# Designing a minibinder for a DsbA-like thioredoxin domain

The target is a DSBA-like thioredoxin domain-containing protein from Betaproteobacteria, and the sequence used may be just one domain of it.

Target sequence: MFGFLCLAQQAVPGAAPVSDQSNLSRLRRKAQLFIDPISPYAYFYLHQLHRLDPLLDIELRPILFGALLAHWGQLGPAEIASKRKHTYQHCVWLASRLGLPFRMPPRHPFNPLAALRLLVSMGNPREAIIATSAFAFEQGRDPELDFAGLCQVLGIEDGAQRIQDGQVKQTLQAQTQQALDAAVFGVPTLLIDGHCFWGVDTIDWLIDYLNDPAMFQGSDMASIEAVAWGVRRKPS

Starting minibinder, 74 residues: MDKEERERLQELLKKLGRKRSMLSYVRASLPDSDEEEWEEFLSEYFPLTTKDEEERKELIKEFIAELKAWKEKR

A model of the two together, with the target as the first chain:
Amino acid sequence: MFGFLCLAQQAVPGAAPVSDQSNLSRLRRKAQLFIDPISPYAYFYLHQLHRLDPLLDIELRPILFGALLAHWGQLGPAEIASKRKHTYQHCVWLASRLGLPFRMPPRHPFNPLAALRLLVSMGNPREAIIATSAFAFEQGRDPELDFAGLCQVLGIEDGAQRIQDGQVKQTLQAQTQQALDAAVFGVPTLLIDGHCFWGVDTIDWLIDYLNDPAMFQGSDMASIEAVAWGVRRKPS
Amino acid sequence: MDKEERERLQELLKKLGRKRSMLSYVRASLPDSDEEEWEEFLSEYFPLTTKDEEERKELIKEFIAELKAWKEKR
């Protein structure tokens, strides 16, 4: 922003101050990132926020991933033994490719409720969400079994009281319901303009969308609406 | 099968899929929990999927019984 922008404007006769028009034309679009610290892919996504922050005003929304799985009748990747192994191997490889520290907690999945409720009680601050994800997947610590350690890292002395508060529980439920109402089916998911971009591997797609908002009206993209429902697997 | 029977079957299959998904998640996330901890966890889920309070209470009891039976066989 400004200090010396004023000098640049003074040097160009008749020019309007760039900051007013530039700020309006550069207003970052609002987006929601639905996230659960149980997911190692949330850890990787949070490390990519620097790519998105110049483009988007991102509001982080802690939600209960297990509620998404139950609503849609899905199993999470850690609930199928071979998929669990594949997922953790992929995360180790991805961390190496990204140059990120990465350590799985001693057990996974863990019960995320205490951590989610703590984050809600703090008003969903980005820094706390990042720190909670790093607690689990950088430091390799269990947010449930080491809840006292999580509270210490976040600077919270009354964490046990906070997570028992009825309004905190209701807020987590409401945030999770917002994800369900938007047809979110996994975490992390970035929601913008009614479009879900699920997973860290869709960030390039999201950036391309932001540069070409008519992407979903293109003939190839619109053609997917004509794809009929085929054979359906019976619910399990 | 008439239309009404088909719709009932589809709804039953959706309920079974949601139940299986929920039990699988609880078994993976809370394998060593006691009954009180399982009840606390399930009480966070069921308001999102089941609005009727009496139905919700019955489902939680059913899930607890299945989790206890599963834990005893481990």
């Amino acid at each position: 922003m400004f200090g010396f922008l004023c000098l640049a404007q003074q040097a160009v006769p008749g020019a309007a101050p760039v900051s007013d028009q530039s700020n309006l034309s550069r207003l970052r679009r609002k987006a929601q990132l639905f996230i659960d610290p149980i997911s190692p892919y949330a850890y990787f996504y949070l490390h990519q926020l620097h790519r998105l922050d110049p483009l988007l005003d991102i509001e982080l929304r802690p939600i209960l991933f297990g509620a998404l799985l139950a609503h849609w009748g899905q199993l999470g990747p850690a609930e199928i033994a071979s998929k669990r192994k594949h997922t953790y191997q992929h995360c180790v490889w991805l961390a190496s490719r990204l140059g990120l520290p990465f350590r799985m907690p001693p057990r996974h999945p863990f019960n995320p409720l205490a951590a989610l409720r703590l984050l809600v009680s703090m008003g969903n601050p980005r820094e706390a969400i990042i720190a909670t994800s790093a607690f689990a997947f950088e430091q390799g610590r269990d947010p449930e079994l080491d809840f006292a350690g999580l509270c210490q890292v976040l600077g919270i002395e009354d964490g046990a009281q906070r997570i028992q508060d009825g309004q905190v529980k209701q807020t987590l439920q409401a945030q999770t319901q917002q994800a369900l109402d938007a047809a979110v089916f996994g975490v992390p998911t970035l929601l913008i303009d009614g479009h879900c971009f699920w997973g860290v591997d869709t960030i390039d797609w999201l950036i391309d969308y932001l540069n070409d908002p008519a992407m979903f009206q293109g003939s190839d993209m619109a053609s997917i609406e004509a794809v009929a429902w085929g054979v359906r697997r019976k619910p399990s | 099968m008439d239309k009404e029977e088909r719709e009932r079957l589809q709804e039953l299959l959706k309920k079974l899929g949601r139940k299986r998904s929920m039990l699988s998640y609880v078994r993976a996330s809370l394998p060593d929990s006691d009954e009180e901890e399982w009840e606390e966890f399930l009480s966070e889920y069921f308001p999102l999927t089941t609005k009727d309070e009496e139905e919700r209470k019955e489902l939680i009891k059913e899930f607890i019984a299945e989790l206890k039976a599963w834990k005893e066989k481990r």

The target's site combines helices and loops. One stretch runs from Leu64 to Glu79, another from Arg107 to Arg117, and a helical face extends from Lys169 to Leu180.

All structures and binding outcomes here are computational estimates, and none has been measured. Each variant was built on the current lead, the best design up to that point, and compared with it. Every swap is in the binder.

## The binder's two docking helices

The starting design had no reliable modelled pose. The first variant, Arg18→Leu/Phe41→Leu/Glu44→Asp, underperformed it in silico. These swaps removed a charge from helix 1 and shortened two side chains on helix 2, but the pose stayed uncertain, leaving no contacts to interpret.

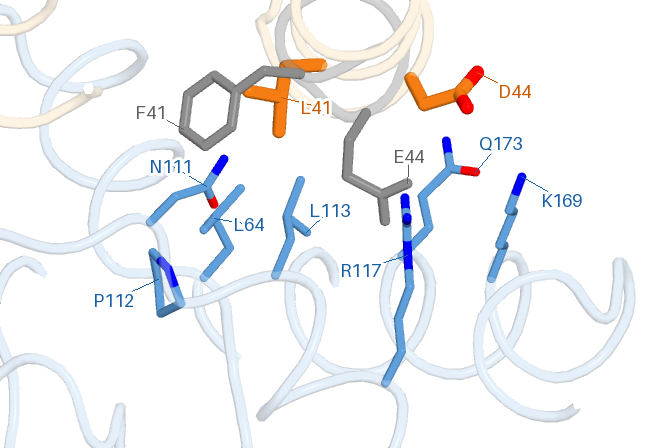
Glu44→Asp and Phe41→Leu near target Leu64, Leu113 and Arg117, with old side chains gray, new ones orange and target residues blue. Only one of the repeated predictions is pictured each time, with dashes for its possible hydrogen bonds; the text follows the consensus of the predictions, so the two can differ.

Lys14→Ile had a negative predicted effect. It replaced a flexible, charged residue on helix 1 with a branched hydrophobic one, and neither version docked convincingly.

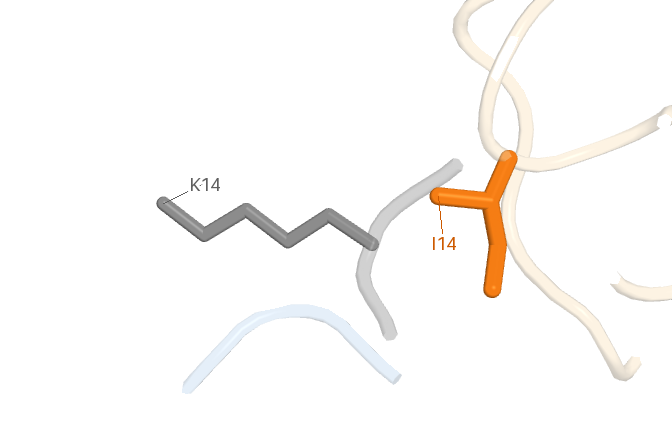
Lys14→Ile, with the old binder laid onto the new pose and no target residue close enough to draw.

With Arg18→Thr/Arg20→Gln/Ser29→Phe, predicted binding was weaker. Helix 1 lost two positive charges and gained an aromatic ring, but without a trustworthy pose the cause was unclear.

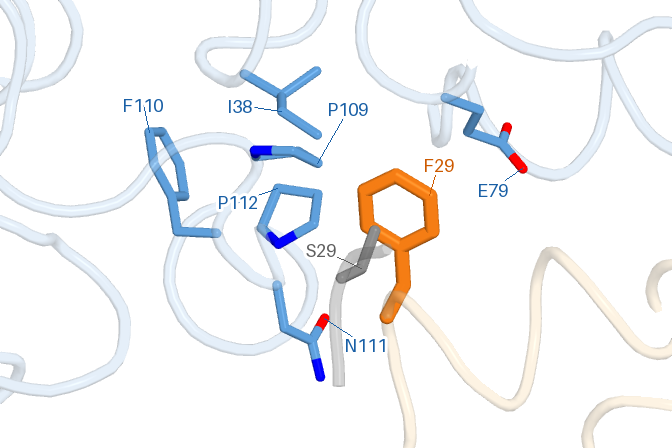
Ser29→Phe near target Glu79, Pro109, Phe110 and Asn111.

Met22→Tyr underperformed in silico. A rigid ring replaced a flexible side chain on helix 1, and the binder's placement remained unresolved. The starting design was still the current lead.

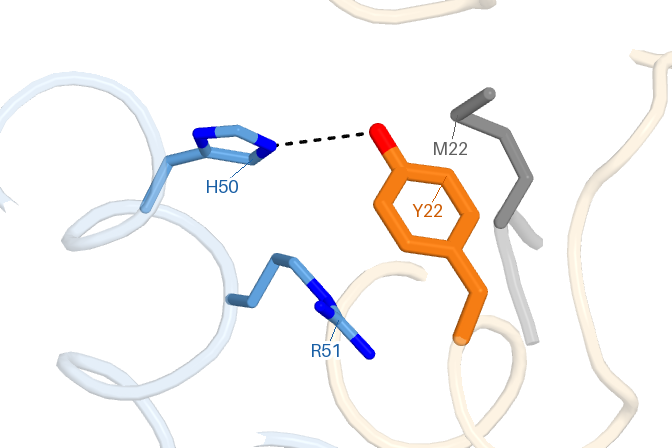
Met22→Tyr near target His50 and Arg51, with the old binder laid onto the new pose.

Leu16→Arg made predicted binding far stronger and became the current lead. The binder now had a defined pose, yet Arg16, on helix 1, made no lasting contact with the target. The benefit was presumably indirect: replacing a hydrophobic residue with a charged one may have changed how the binder folded or which face it presented.

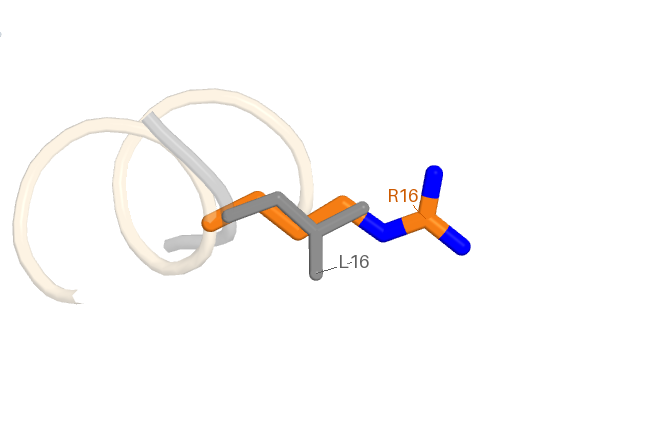
Leu16→Arg, with no target residue near enough to be shown.

## The target's 169–180 helix and its 70–71 edge

Glu44→Gln outperformed the current lead in silico and was carried forward. On helix 2, Glu44 had formed a salt bridge with target Arg117 while lying against Leu113, Leu172 and Gln173. Gln44 kept the leucine contacts and hydrogen-bonded to Arg117 and the backbone of Lys169. Elsewhere, binder Leu48 reached target Leu180, while binder Tyr25 lost touch with target Glu79. A neutral side chain may have been easier to bury beside leucines, and an amide can donate hydrogen bonds as well as accept them.

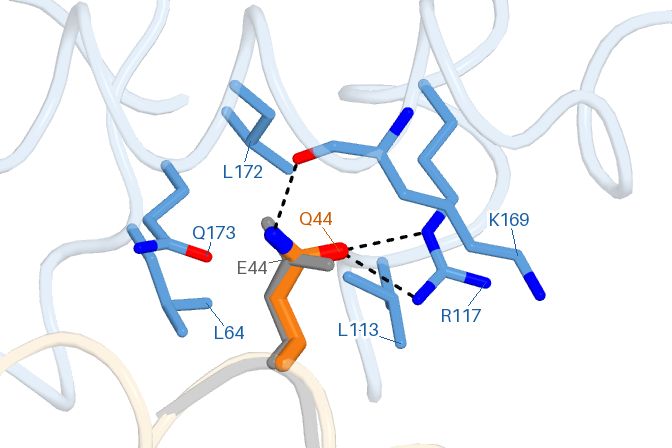
Glu44→Gln among target Leu113, Arg117, Lys169 and Leu172.

The predicted effect of Leu48→Val was strongly negative. Leu48, on helix 2, had rested against target Gln173, Thr176, Gln177 and Leu180, and valine no longer reached Gln177. Being shorter and branched close to the backbone, it probably filled this surface less well and suited the helix less.

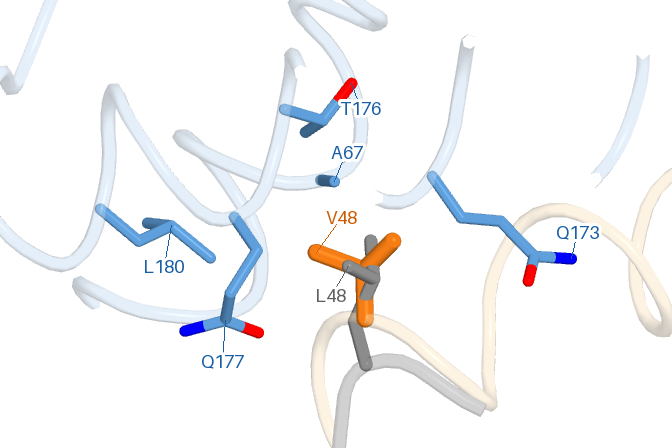
Leu48→Val facing target Gln173, Thr176, Gln177 and Leu180.

For Arg18→Ile, predicted binding was much weaker. Arg18 had extended from helix 1 over target Ala70 and His71, donating a hydrogen bond to the His71 backbone. Isoleucine touched only Ala70, which suggested that this edge called for arginine's length and polar tip.

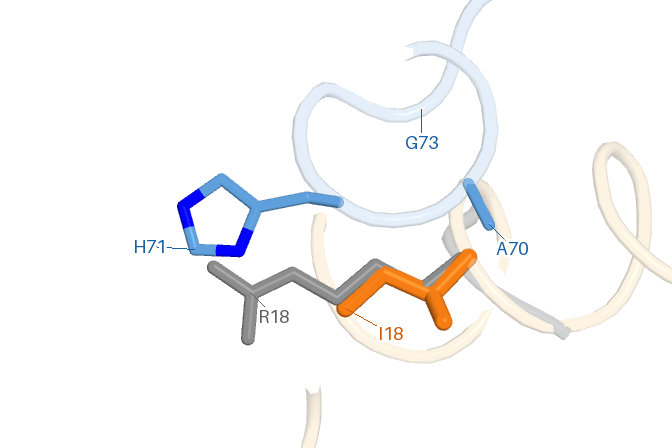
Arg18→Ile beside target Ala70, His71 and Gly73.

Leu48→Met underperformed in silico. Methionine stayed on target Gln173 and Thr176 and touched Ala67, but gave up Gln177 and Leu180. Binder Arg18 also lost target His71, and binder Ser29 lost target Pro109. Together with the valine result, this pointed to leucine's shape mattering beyond its hydrophobicity. The Gln44 design with Leu48 remained the current lead.

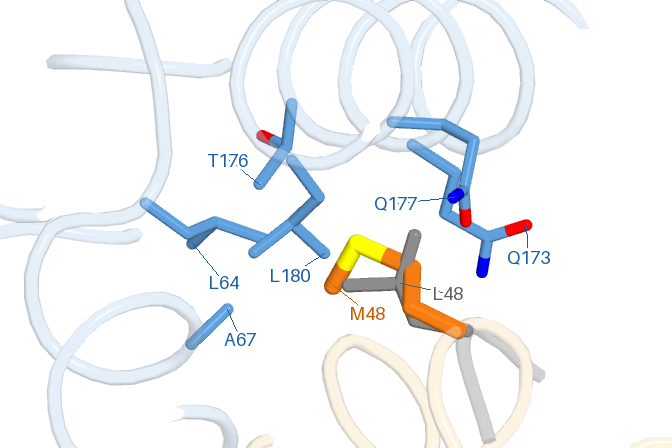
Leu48→Met near target Ala67, Gln173, Thr176 and Leu180.

## The target's 109–111 loop and 64–67 patch

Leu13→Glu/Ser29→Val/Phe46→Leu had a positive predicted effect, and all three swaps entered the current lead. Position 13 on helix 1 and position 46 on helix 2 had no persistent target contacts before or after. At the end of helix 1, Ser29 had touched target Pro109, whereas Val29 covered Asn111 too. Binder Phe41 moved from target Leu64 and Leu113 to Asn111, and binder Tyr25 regained target Glu79. Valine's methyl groups plausibly suited the proline-containing loop, but no swap could be credited alone.

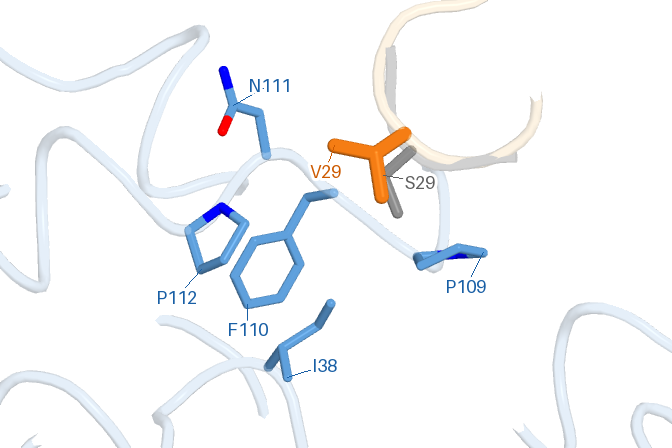
Ser29→Val against target Pro109, Phe110 and Asn111.

Tyr45→His underperformed by a wide margin in silico. Tyr45, on helix 2, had lain across target Leu64, Gly66 and Ala67, a patch whose small residues leave room for a ring. Histidine touched Gln173 instead, the pose shifted, and binder Ser21 lost its hydrogen bonds to the backbone of target Leu69 and Ala70. The smaller, more polar ring seemed a poor match for this nonpolar surface.

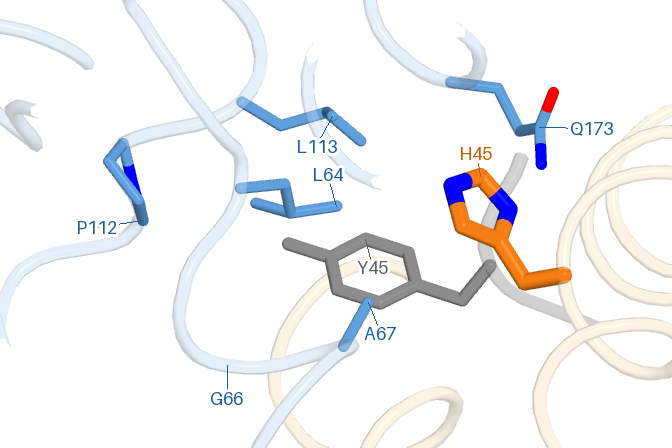
Tyr45→His near target Leu64, Gly66, Ala67 and Gln173.

Predicted binding was weaker with Tyr45→Leu. Leucine retained target Leu64 and Ala67 but missed Gly66, and binder Ser21 lost its bond to the target Ala70 backbone. The penalty was smaller than with histidine, suggesting that nonpolar character did part of the job and tyrosine's broad ring added coverage.

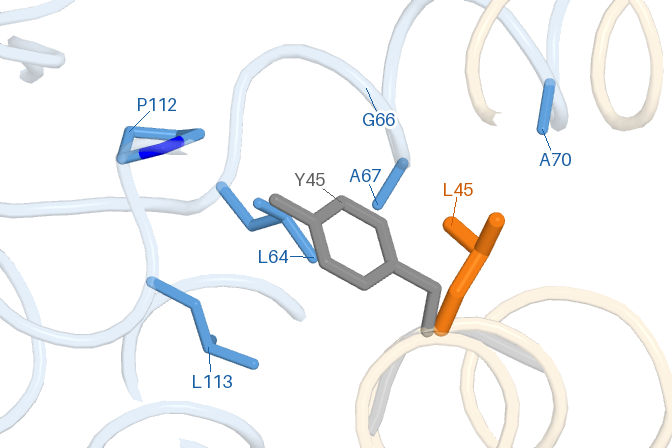
Tyr45→Leu over target Leu64, Gly66 and Ala67.

Arg18→Leu/Leu30→Phe/Pro31→Leu had a large negative predicted effect. Leu18 kept target Ala70 but lost His71, as isoleucine had. In the binder's connecting loop, Phe30 added target Leu113 to the existing Asn111 contact, while position 31 stayed uninvolved. Binder Tyr25 lost target Leu69 and Glu79, and the salt bridge from binder Glu40 to target Arg117 disappeared. Losing Arg18 probably contributed, given the isoleucine result, though the loop swaps could also have hurt.

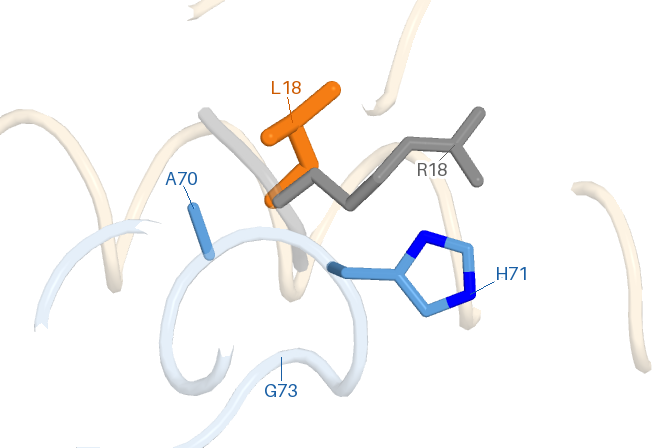
Arg18→Leu beside target Ala70, His71 and Gly73.

## The rim of the interface

Glu40→Asp left predicted binding about the same and was not adopted. From helix 2, both acids formed salt bridges with target Arg117 and Lys169. Those long, flexible partners could presumably adjust to a shorter side chain carrying the same charge.

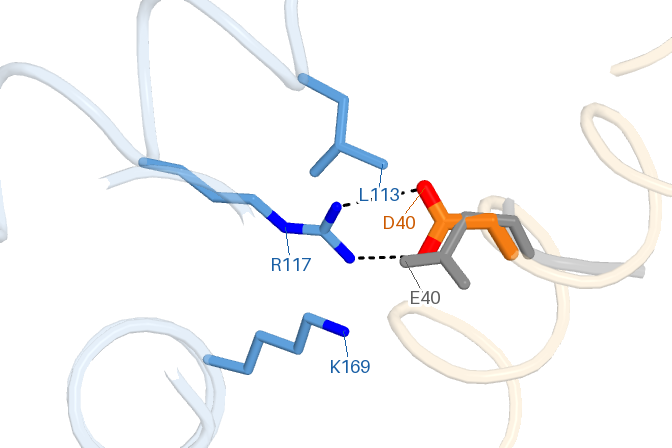
Glu40→Asp near target Leu113, Arg117 and Lys169.

Ala28→Trp/Val29→Trp/Pro31→Gln severely underperformed in silico. At the end of helix 1, Ala28 had only grazed target Glu79 and Pro109, and Val29 had sat against Pro109 and Asn111. After the swaps, no dependable pose remained. Two tryptophans may have crowded the target loop, or removing Pro31 may have altered the binder's own loop, and this variant could not separate the two.

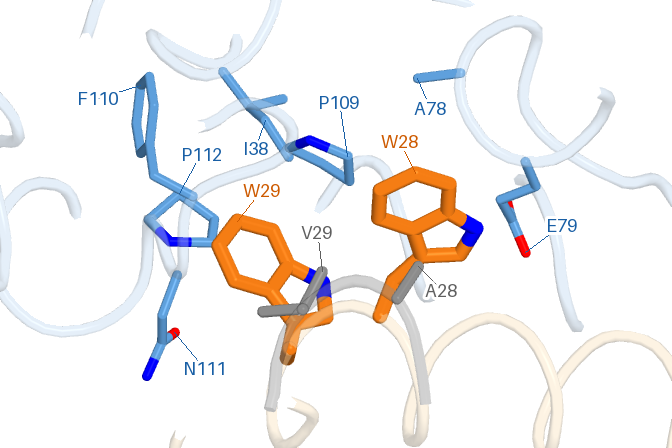
Ala28→Trp and Val29→Trp near target Glu79, Pro109 and Asn111, with the variant laid onto the earlier design's pose.

The predicted effect of Thr49→Val was essentially neutral, so threonine stayed. Thr49, at the end of helix 2, had contacted target Ala70 and His71, while the similarly sized valine merely brushed Ala70. Neither the hydroxyl nor the His71 contact appeared essential here.

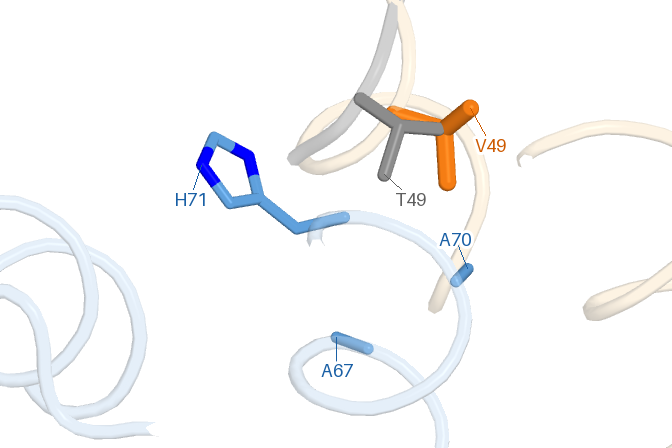
Thr49→Val near target Ala67, Ala70 and His71.

Gln44→Met performed on a par with the current lead in silico, and glutamine was retained. Methionine gave up the side-chain hydrogen bonds to target Arg117 and the Lys169 backbone. It nestled against Leu113, Arg117, Lys169, Leu172 and Gln173, keeping the main-chain hydrogen bond to Gln173. Extra packing apparently offset the lost polar contacts, consistent with this position favoring a long, uncharged side chain.

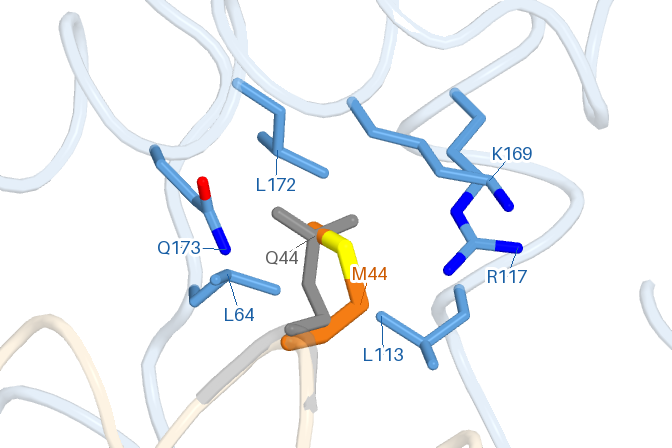
Gln44→Met among target Leu113, Arg117, Lys169, Leu172 and Gln173.

Thr49→Lys made predicted binding far weaker. Lysine held no stable contact where threonine had met target Ala70 and His71. Binder Ser21 also lost its hydrogen bond to target Ala70, binder Leu48 left target Ala67, and binder Lys51 lost its hydrogen bond to target Gln177. Since valine was tolerated with little contact, the likelier problem was a long, charged side chain disturbing its neighbors.

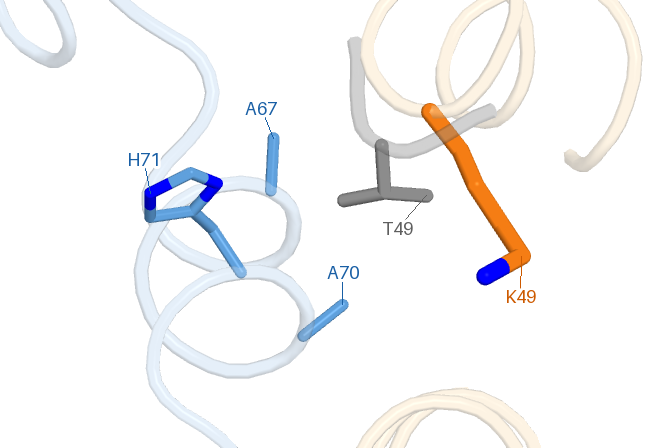
Thr49→Lys near target Ala67, Ala70 and His71.

## What this target wants from a binder

The best design carried Leu13→Glu/Leu16→Arg/Ser29→Val/Glu44→Gln/Phe46→Leu. It far outperformed the start in silico and had a confidently predicted interface.

Final sequence: MDKEERERLQELEKKRGRKRSMLSYVRAVLPDSDEEEWEEFLSQYLPLTTKDEEERKELIKEFIAELKAWKEKR

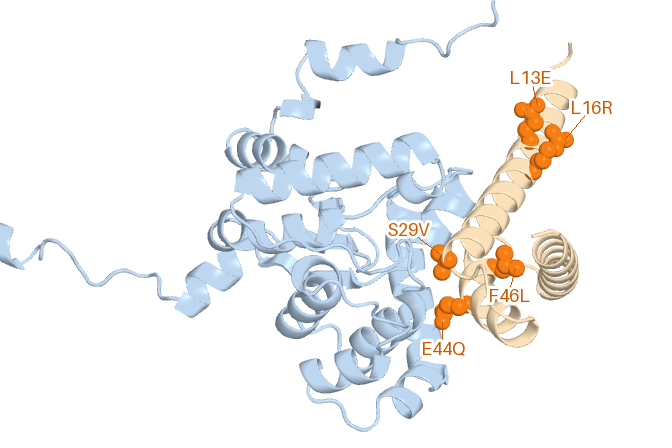
The whole final complex, with the target pale blue, the binder pale orange and side chains that differ from the start as orange spheres.

On binder helix 2, the predictions favor a broad aromatic ring, Tyr45, over target Leu64, Gly66 and Ala67, and Leu48 against the target helix from Gln173 to Leu180. They favor a long, neutral residue at binder position 44, either glutamine or methionine, beside target Leu113 and Arg117. Either acid at position 40 pairs with target Arg117 and Lys169, and position 49 accepts a compact threonine or valine.

On binder helix 1, they favor Arg18 reaching target His71, and arginine over leucine at position 16 despite its lack of steady contact. Val29 fits against target Pro109 and Asn111, although its benefit was never isolated. Binder Ser21 hydrogen-bonds to the target backbone, and binder Ser24 and Tyr25 engage target Glu79, but these three positions were never varied.

The predictions argue against shorter hydrophobic residues at binder position 18, histidine or leucine at 45, valine or methionine at 48, and lysine at 49. More tentatively, they discourage adding bulk at positions 28 to 30 while replacing Pro31. Overall, they favor closely fitted nonpolar side chains on the target's uncharged patches, with polar groups placed where they can reach its backbone and charged residues.